# Reshaping a nanobody against a DUF6504 protein

Our target was a DUF6504 domain-containing protein from an Anaerolineae bacterium, possibly just one domain of it: MPTTIFQLITVELPVGAGHDALPAAFWWHGRRYEIAGYGRRWQDEDESWQHLLAQTRAGDTVELRRHGQTGEWQLARAWWQDAAV

We began with this nanobody: QVQLVESGGGLVQAGGSLRLSCTASGRTSDLWQVAWFRQAPGKERDRVSAILLSNGFAWYHDSVKGRFTISRDNAKNTVYLQMNSLKPEDTAVYYCAAISNLPSGSDDPYDYWGQGTQVTVSS

The predicted pose of the binder on its target:
Amino acid sequence: MPTTIFQLITVELPVGAGHDALPAAFWWHGRRYEIAGYGRRWQDEDESWQHLLAQTRAGDTVELRRHGQTGEWQLARAWWQDAAV
Amino acid sequence: QVQLVESGGGLVQAGGSLRLSCTASGRTSDLWQVAWFRQAPGKERDRVSAILLSNGFAWYHDSVKGRFTISRDNAKNTVYLQMNSLKPEDTAVYYCAAISNLPSGSDDPYDYWGQGTQVTVSS
């Protein structure tokens, strides 16, 4: 079962990437998560959020989402390899 | 739809090696990640290793780092788990599982599962 979070995160974009690039890393609760790759992408029916599955280098699967109007990023859900707090 | 079939399981003495294969068929171009899970009797199913099909990035659980190697052959739609220096604690049914790039409403990101292959490591 995933951990439901839906909290704002700070993302790092790849070097030289534009504003609509996918994150290379994100920060949540003072910890940095490097992204190893991207998978499934989808959009809410009302187009408010654009969702992305990603795997961290630590092996976690995370669902990130970006608000379609504000560009803010959130960590929506996580399947932590170890139990997370 | 995608079907996953494992092979390569068997009985081996401690310190031995086995190579598991996971062959995918069907709409394999939709797959994003392949992982190996294992489940011993009375234990929860644990992810052992995973590989991203797009870039080959490999992840290993700490209990198998340095002993197991995951690899892919995209031309054959096959992912391998080379298991070296096997221990009795590695005895389990090993399952291949895959995450697709297609939308899913499920709480489990793994859309497809194989039937499993038994690995038994005797002391």
């Amino acid at each position: 079962m995933p951990t439901t979070i839906f909290q704002l995160i700070t993302v790092e974009l790849p070097v030289g990437a534009g504003h609509d690039a996918l994150p290379a890393a994100f920060w949540w609760h003072g910890r940095r998560y490097e992204i190893a790759g991207y998978g499934r992408r989808w959009q809410d029916e009302d187009e408010s959020w654009q969702h992305l599955l990603a795997q961290t280098r630590a092996g976690d699967t995370v669902e990130l989402r970006r608000h379609g109007q504000t560009g803010e990023w959130q960590l929506a859900r996580a399947w932590w390899q170890d139990a997370a707090v | 739809q995608v079907q996953l079939v494992e092979s390569g399981g068997g009985l081996v003495q401690a310190g031995g090696s086995l190579r598991l294969s996971c062959t995918a068929s069907g709409r394999t171009s939709d797959l994003w990640q392949v992982a190996w899970f294992r489940q011993a009797p009375g234990k929860e199913r644990d992810r052992v290793s995973a590989i991203l099909l797009s870039n080959g990035f490999a992840w290993y659980h700490d209990s198998v780092k340095g002993r197991f190697t995951i690899s892919r052959d995209n031309a054959k739609n096959t992912v391998y788990l080379q298991m070296n220096s096997l221990k009795p604690e590695d005895t389990a049914v090993y399952y291949c599982a895959a995450i697709s790039n297609l939308p899913s409403g499920s709480d489990d990101p793994y859309d497809y599962w194989g039937q499993g292959t038994q690995v038994t490591v005797s002391s």

The site lay mainly on target strands containing Ala36 to Arg40 and Leu53 to Thr61, with Trp79 and Gln81 nearby. The nanobody's Trp32 rested against target Tyr38, Gly39 and Leu53 to Gln55. Its CDR2 covered target Ala36 and Arg57 to Gly59, while CDR3 gathered around target Arg40 and reached Trp79.

All structures and binding changes here came from prediction, with nothing measured at the bench. Each candidate was compared with the template, the best design up to that point. Numbering runs sequentially along each chain and follows no antibody scheme.

## 1. Asn55Thr + Pro103Tyr + Ser104Lys

With Asn55Thr + Pro103Tyr + Ser104Lys, the modelled interface deteriorated. In CDR3, Tyr103 gained a backbone hydrogen bond to target Arg40, and Lys104 reached target Trp42. In CDR2, however, Thr55 lost the asparagine's hydrogen bond to the backbone of target Ala36, a loss that may have outweighed those gains.

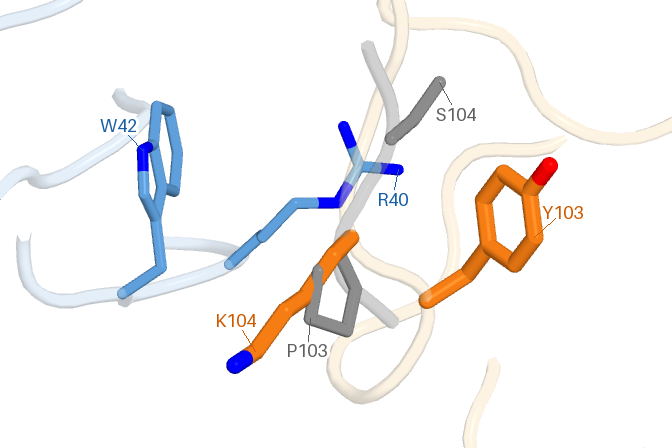
Ser104Lys and Pro103Tyr beside target Arg40 and Trp42, with old side chains gray, new ones orange and target residues blue. These views use one predicted model apiece and draw its polar contacts as dashes; the description keeps to bonds found in a majority of the models.

## 2. Leu52Met

Leu52Met was expected to reduce affinity. This CDR2 leucine had touched target Ala36, Gly37 and Gln55, and methionine kept only the last two. The nanobody's Pro109 also lost its backbone hydrogen bond to target Arg40. A branched side chain probably fitted these small residues better.

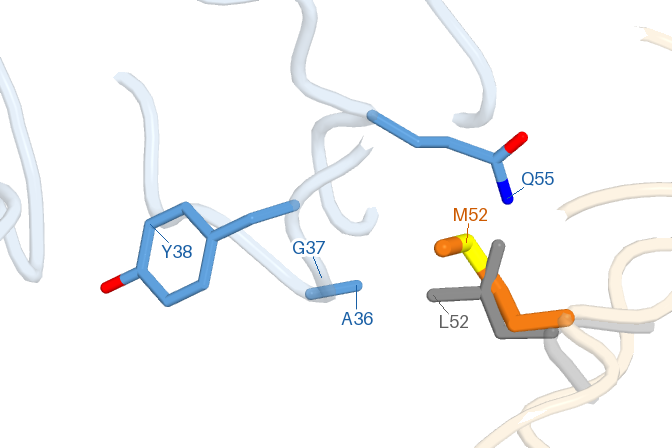
Leu52Met with target Ala36, Gly37, Tyr38 and Gln55.

## 3. Asn55Thr + Ser100Ala

The calculation disfavored Asn55Thr + Ser100Ala. Thr55 only grazed target Ala36, perhaps too short to replace the amide. Backbone hydrogen bonds to target Arg40 vanished at nanobody positions 100, 102 and 109, as did the salt bridge from Asp107 to target Arg77, suggesting that CDR3 had shifted.

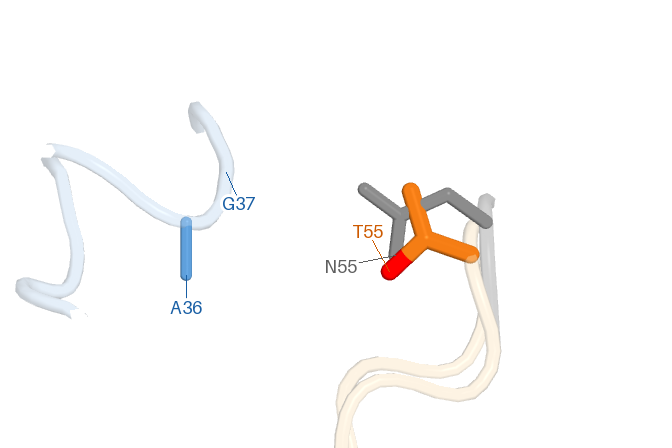
Asn55Thr near target Ala36 and Gly37.

## 4. Phe57Met

Phe57Met was disfavored by the calculation. The CDR2 ring had lain against target Ala36 and Arg57, and with methionine the complex could not be placed reliably. A flat aromatic face may suit that surface better than a flexible chain.

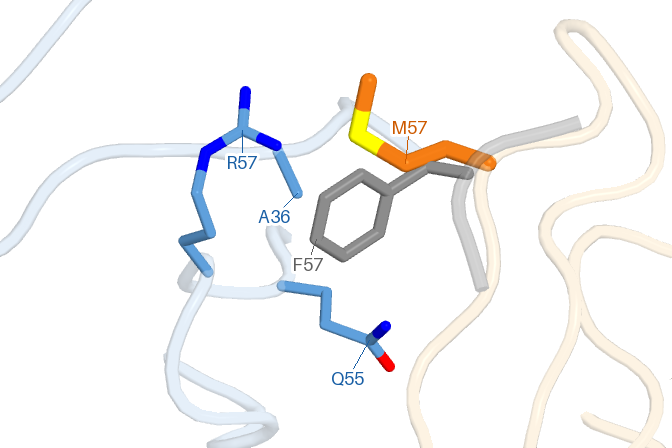
Phe57Met with target Ala36, Gln55 and Arg57.

## 5. Asn101Leu

Asn101Leu improved the modelled interface. The CDR3 asparagine had hydrogen-bonded to the backbone of target Arg40, whereas leucine settled against target Gly39. Glycine leaves a strand's surface exposed, and covering it with a nonpolar group was apparently worth more than the bond. This candidate became the template.

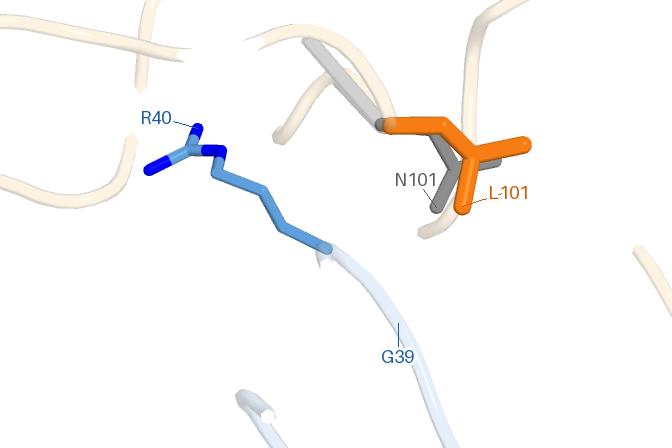
Asn101Leu beside target Gly39 and Arg40.

## 6. Phe57His + Pro103Thr + Pro109Thr

Phe57His + Pro103Thr + Pro109Thr was expected to reduce affinity sharply, and no dependable arrangement emerged. It replaced the ring facing target Ala36 and Arg57, along with prolines near target Arg40 and Trp79. Each replacement was more polar, but their effects could not be separated.

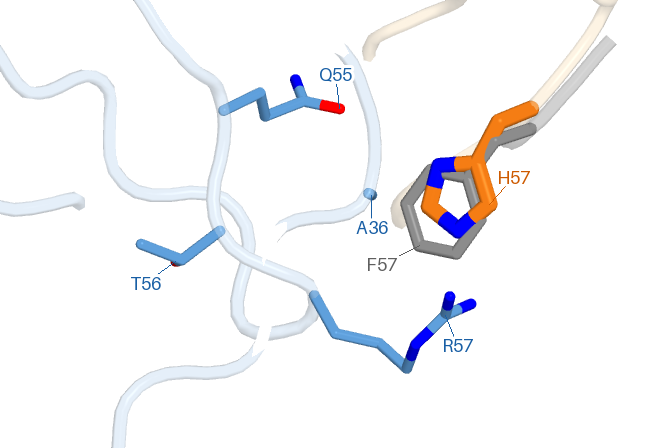
Phe57His with target Ala36, Gln55, Thr56 and Arg57.

## 7. Leu102Arg + Asp107Gly

The modelled interface deteriorated with Leu102Arg + Asp107Gly. Both CDR3 positions kept their backbone hydrogen bonds, to target Arg40 and Trp79 respectively. Glycine, though, gave up the aspartate's salt bridge to target Arg77 and its contact with target Pro2, a plausible source of the decline.

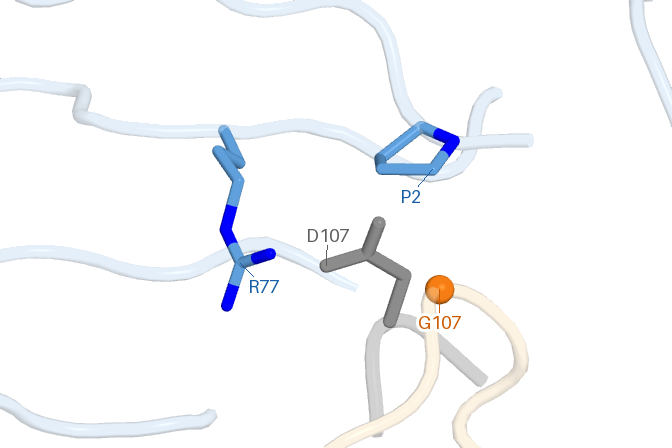
Asp107Gly near target Pro2 and Arg77.

## 8. Phe57Tyr + Asp107Ser

Phe57Tyr + Asp107Ser was disfavored by the calculation. Tyrosine preserved the ring's contacts and added a hydrogen bond to the backbone of target Arg57. Serine stayed against target Pro2 and Trp79 and touched Met1, but lacked the charge to pair with target Arg77. That missing bridge may have mattered more than the new bond.

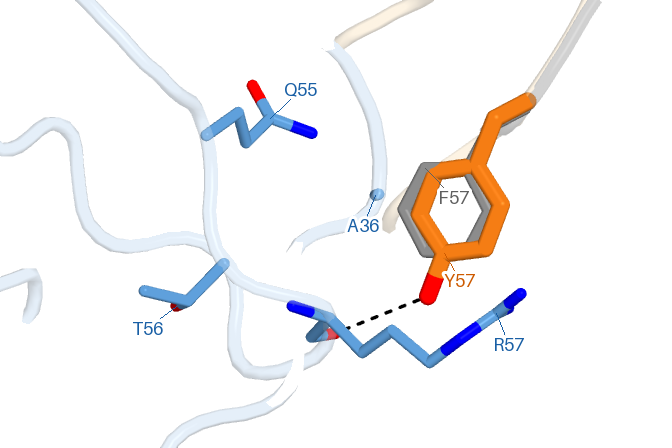
Phe57Tyr with target Ala36, Gln55, Thr56 and Arg57.

## 9. Ile99Thr

For Ile99Thr, the prediction was reduced affinity. The isoleucine had only brushed target Arg40, and threonine made no lasting contact, while the nanobody's Trp59 gained one with target Ala58. These changes explained little; isoleucine may have supported CDR3 itself.

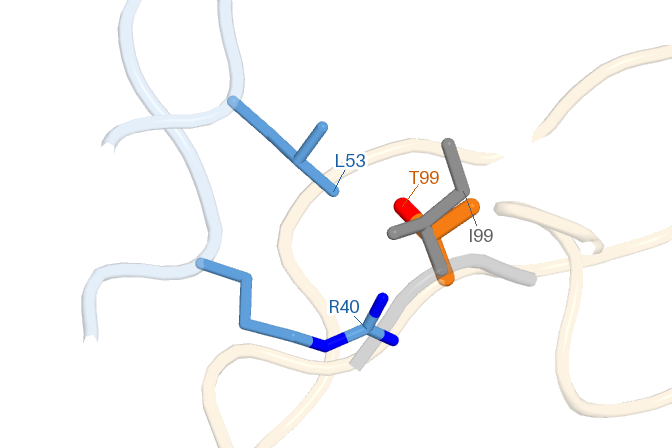
Ile99Thr near target Arg40 and Leu53.

## 10. Asp111Tyr

Asp111Tyr made the modelled interface deteriorate. The CDR3 aspartate had formed a salt bridge with target Arg40, and neutral tyrosine found no steady partner. Elsewhere, Leu52 slipped off target Gly37 and Trp59 leaned against target Ala58. The lost charge pairing was the likeliest cause.

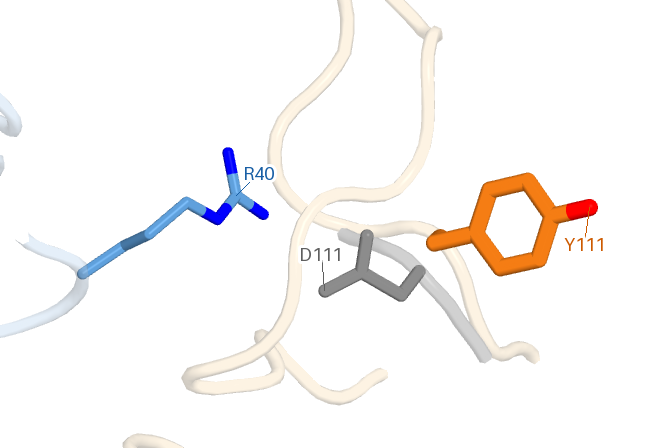
Asp111Tyr beside target Arg40.

## 11. Leu102Met

Leu102Met left predicted affinity essentially unchanged. Either residue bonded to target Arg40 through its own backbone, which probably explained why the side chain mattered so little. The template kept leucine.

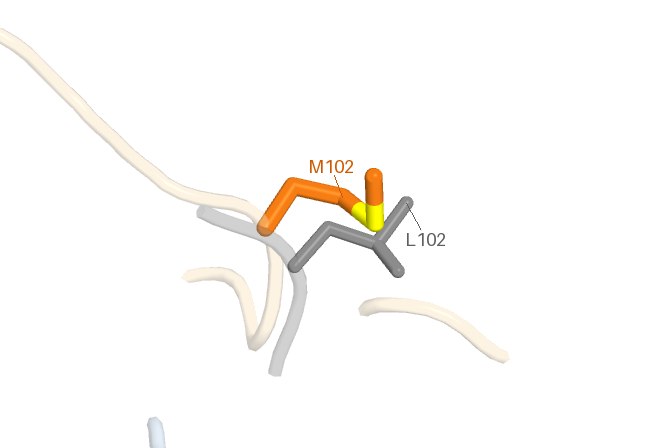
Leu102Met, with no target residue near enough to draw.

## 12. Leu101Pro + Leu102Asn + Ser104Tyr

The calculation strongly disfavored Leu101Pro + Leu102Asn + Ser104Tyr. Pro101 touched target Arg40 instead of Gly39, Asn102 lost the backbone bond to Arg40, and Tyr104 merely skimmed target Trp42. Proline restricts the backbone and may have distorted the loop, though it was not tested alone.

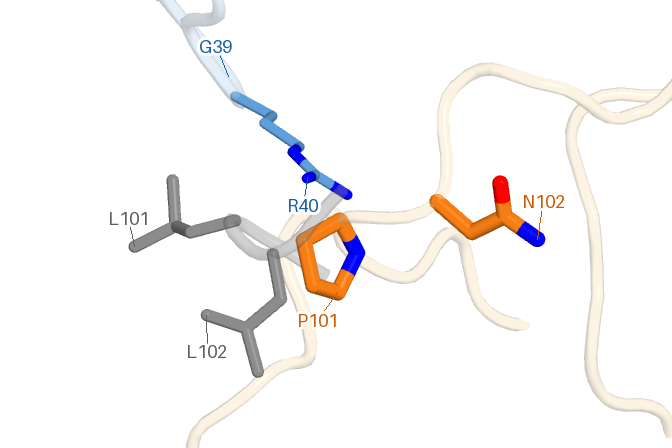
Leu101Pro and Leu102Asn beside target Gly39 and Arg40.

## 13. Leu102Arg + Asp107Pro

Leu102Arg + Asp107Pro was expected to reduce affinity. Arg102 again held the backbone bond to target Arg40. Proline, with neither charge nor backbone NH, lost the links to target Arg77 and Pro2 and the hydrogen bond to Trp79. Leu52 also left target Gly37. Position 107 looked responsible, but the arginine could have contributed.

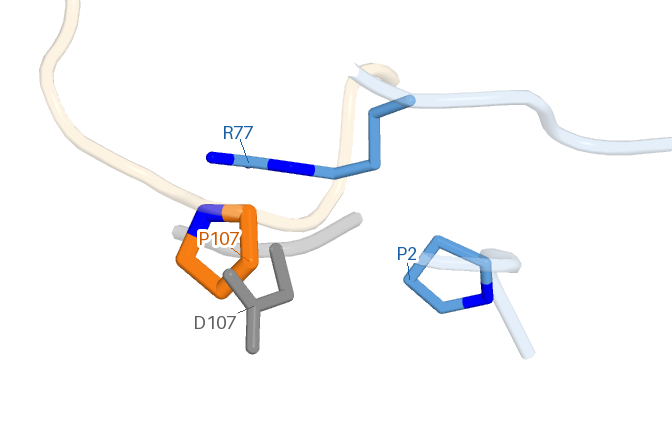
Asp107Pro near target Pro2 and Arg77.

## 14. Asn55Leu + Ile99Leu + Asp111Leu

With Asn55Leu + Ile99Leu + Asp111Leu, the modelled interface deteriorated severely, leaving the binding geometry uncertain. Leucine side chains could supply neither the hydrogen bond to target Ala36 nor the salt bridge to target Arg40. The role of position 99 remained unclear.

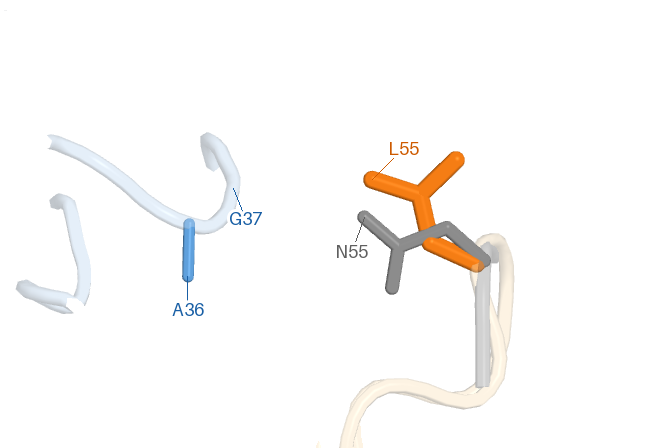
Asn55Leu near target Ala36 and Gly37, with the variant overlaid on the earlier design's pose.

## 15. Trp59Glu + Asp111Gln

A large drop in affinity was predicted for Trp59Glu + Asp111Gln, and the complex had no trustworthy placement. The CDR2 tryptophan had bonded to the backbone of target Ala58 and covered target Gly59 and Gln81. Glutamate lacked that broad ring, and glutamine lacked the charge facing target Arg40, so two anchors were probably removed together.

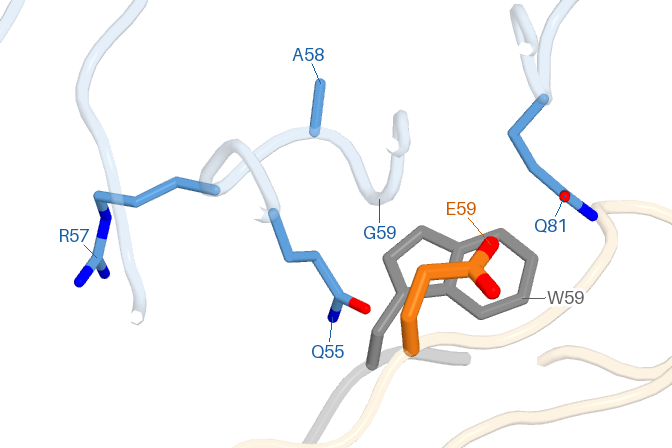
Trp59Glu with target Gln55, Arg57, Ala58, Gly59 and Gln81.

## 16. Gln33Asn + Pro109Leu

Gln33Asn + Pro109Leu greatly improved the modelled interface and became the template. In CDR1, the shorter Asn33 kept the hydrogen bond to target Gln55. Leu109 retained proline's contact with target Trp79 and extended to Thr61, possibly filling that space better, although neither substitution was isolated. Trp59 gained contact with target Ala58, while Asp107 came away from target Pro2 and Trp79.

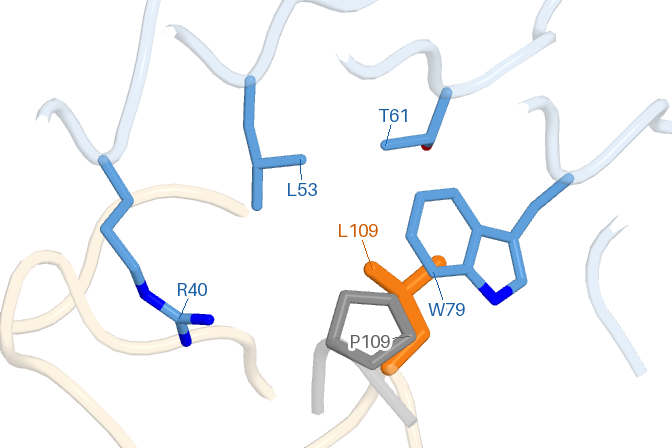
Pro109Leu among target Arg40, Leu53, Thr61 and Trp79.

## 17. Asn33Leu + Ser54Asp + Asp107Pro

Asn33Leu + Ser54Asp + Asp107Pro was expected to enhance affinity and was carried forward. Leu33 traded the hydrogen bond to target Gln55 for nonpolar contact with it. Asp54 lightly touched target Tyr38, where serine had had no steady partner, and Trp59 lost its added contact with target Ala58. Asp107 was already disengaged, so proline probably cost less than in candidate 13. No single substitution could be credited.

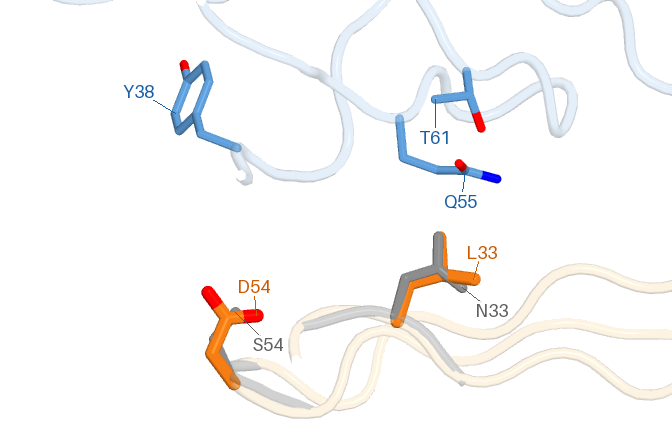
Asn33Leu and Ser54Asp with target Tyr38, Gln55 and Thr61.

## What the target asked of a binder

Candidate 17 was the best overall, with a confidently modelled interface strongly favored over the start. It carried Gln33Leu + Ser54Asp + Asn101Leu + Asp107Pro + Pro109Leu: QVQLVESGGGLVQAGGSLRLSCTASGRTSDLWLVAWFRQAPGKERDRVSAILLDNGFAWYHDSVKGRFTISRDNAKNTVYLQMNSLKPEDTAVYYCAAISLLPSGSPDLYDYWGQGTQVTVSS

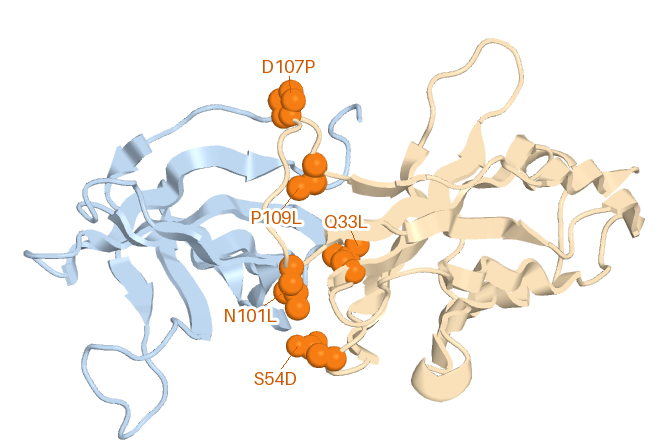
The final complex, with the target pale blue, the nanobody pale orange and side chains that differ from the start as orange spheres.

The predictions favored nonpolar cover for the target's strands: the nanobody's Leu52 over target Ala36 and Gly37, Leu101 over target Gly39 and, with less direct evidence, Leu33 against target Gln55 and Leu109 against target Thr61 and Trp79. Aromatic rings at nanobody positions 32, 57 and 59 spread across the site, although Trp32 was never varied. The nanobody's Phe37, Tyr110 and Trp113 also met target Val85 in the final model.

The favored designs kept their polar anchors too: Asn55 bonded to target Ala36, while Asp111 and the backbones of positions 100 and 102 held target Arg40. Position 102 tolerated methionine, and aspartate at 107 seemed valuable only while it engaged the target. The predictions argued against methionine at 52 or 57, threonine at 99, and combinations that removed Asn55, Trp59, the charge at 111 or the CDR3 backbone's hold on target Arg40.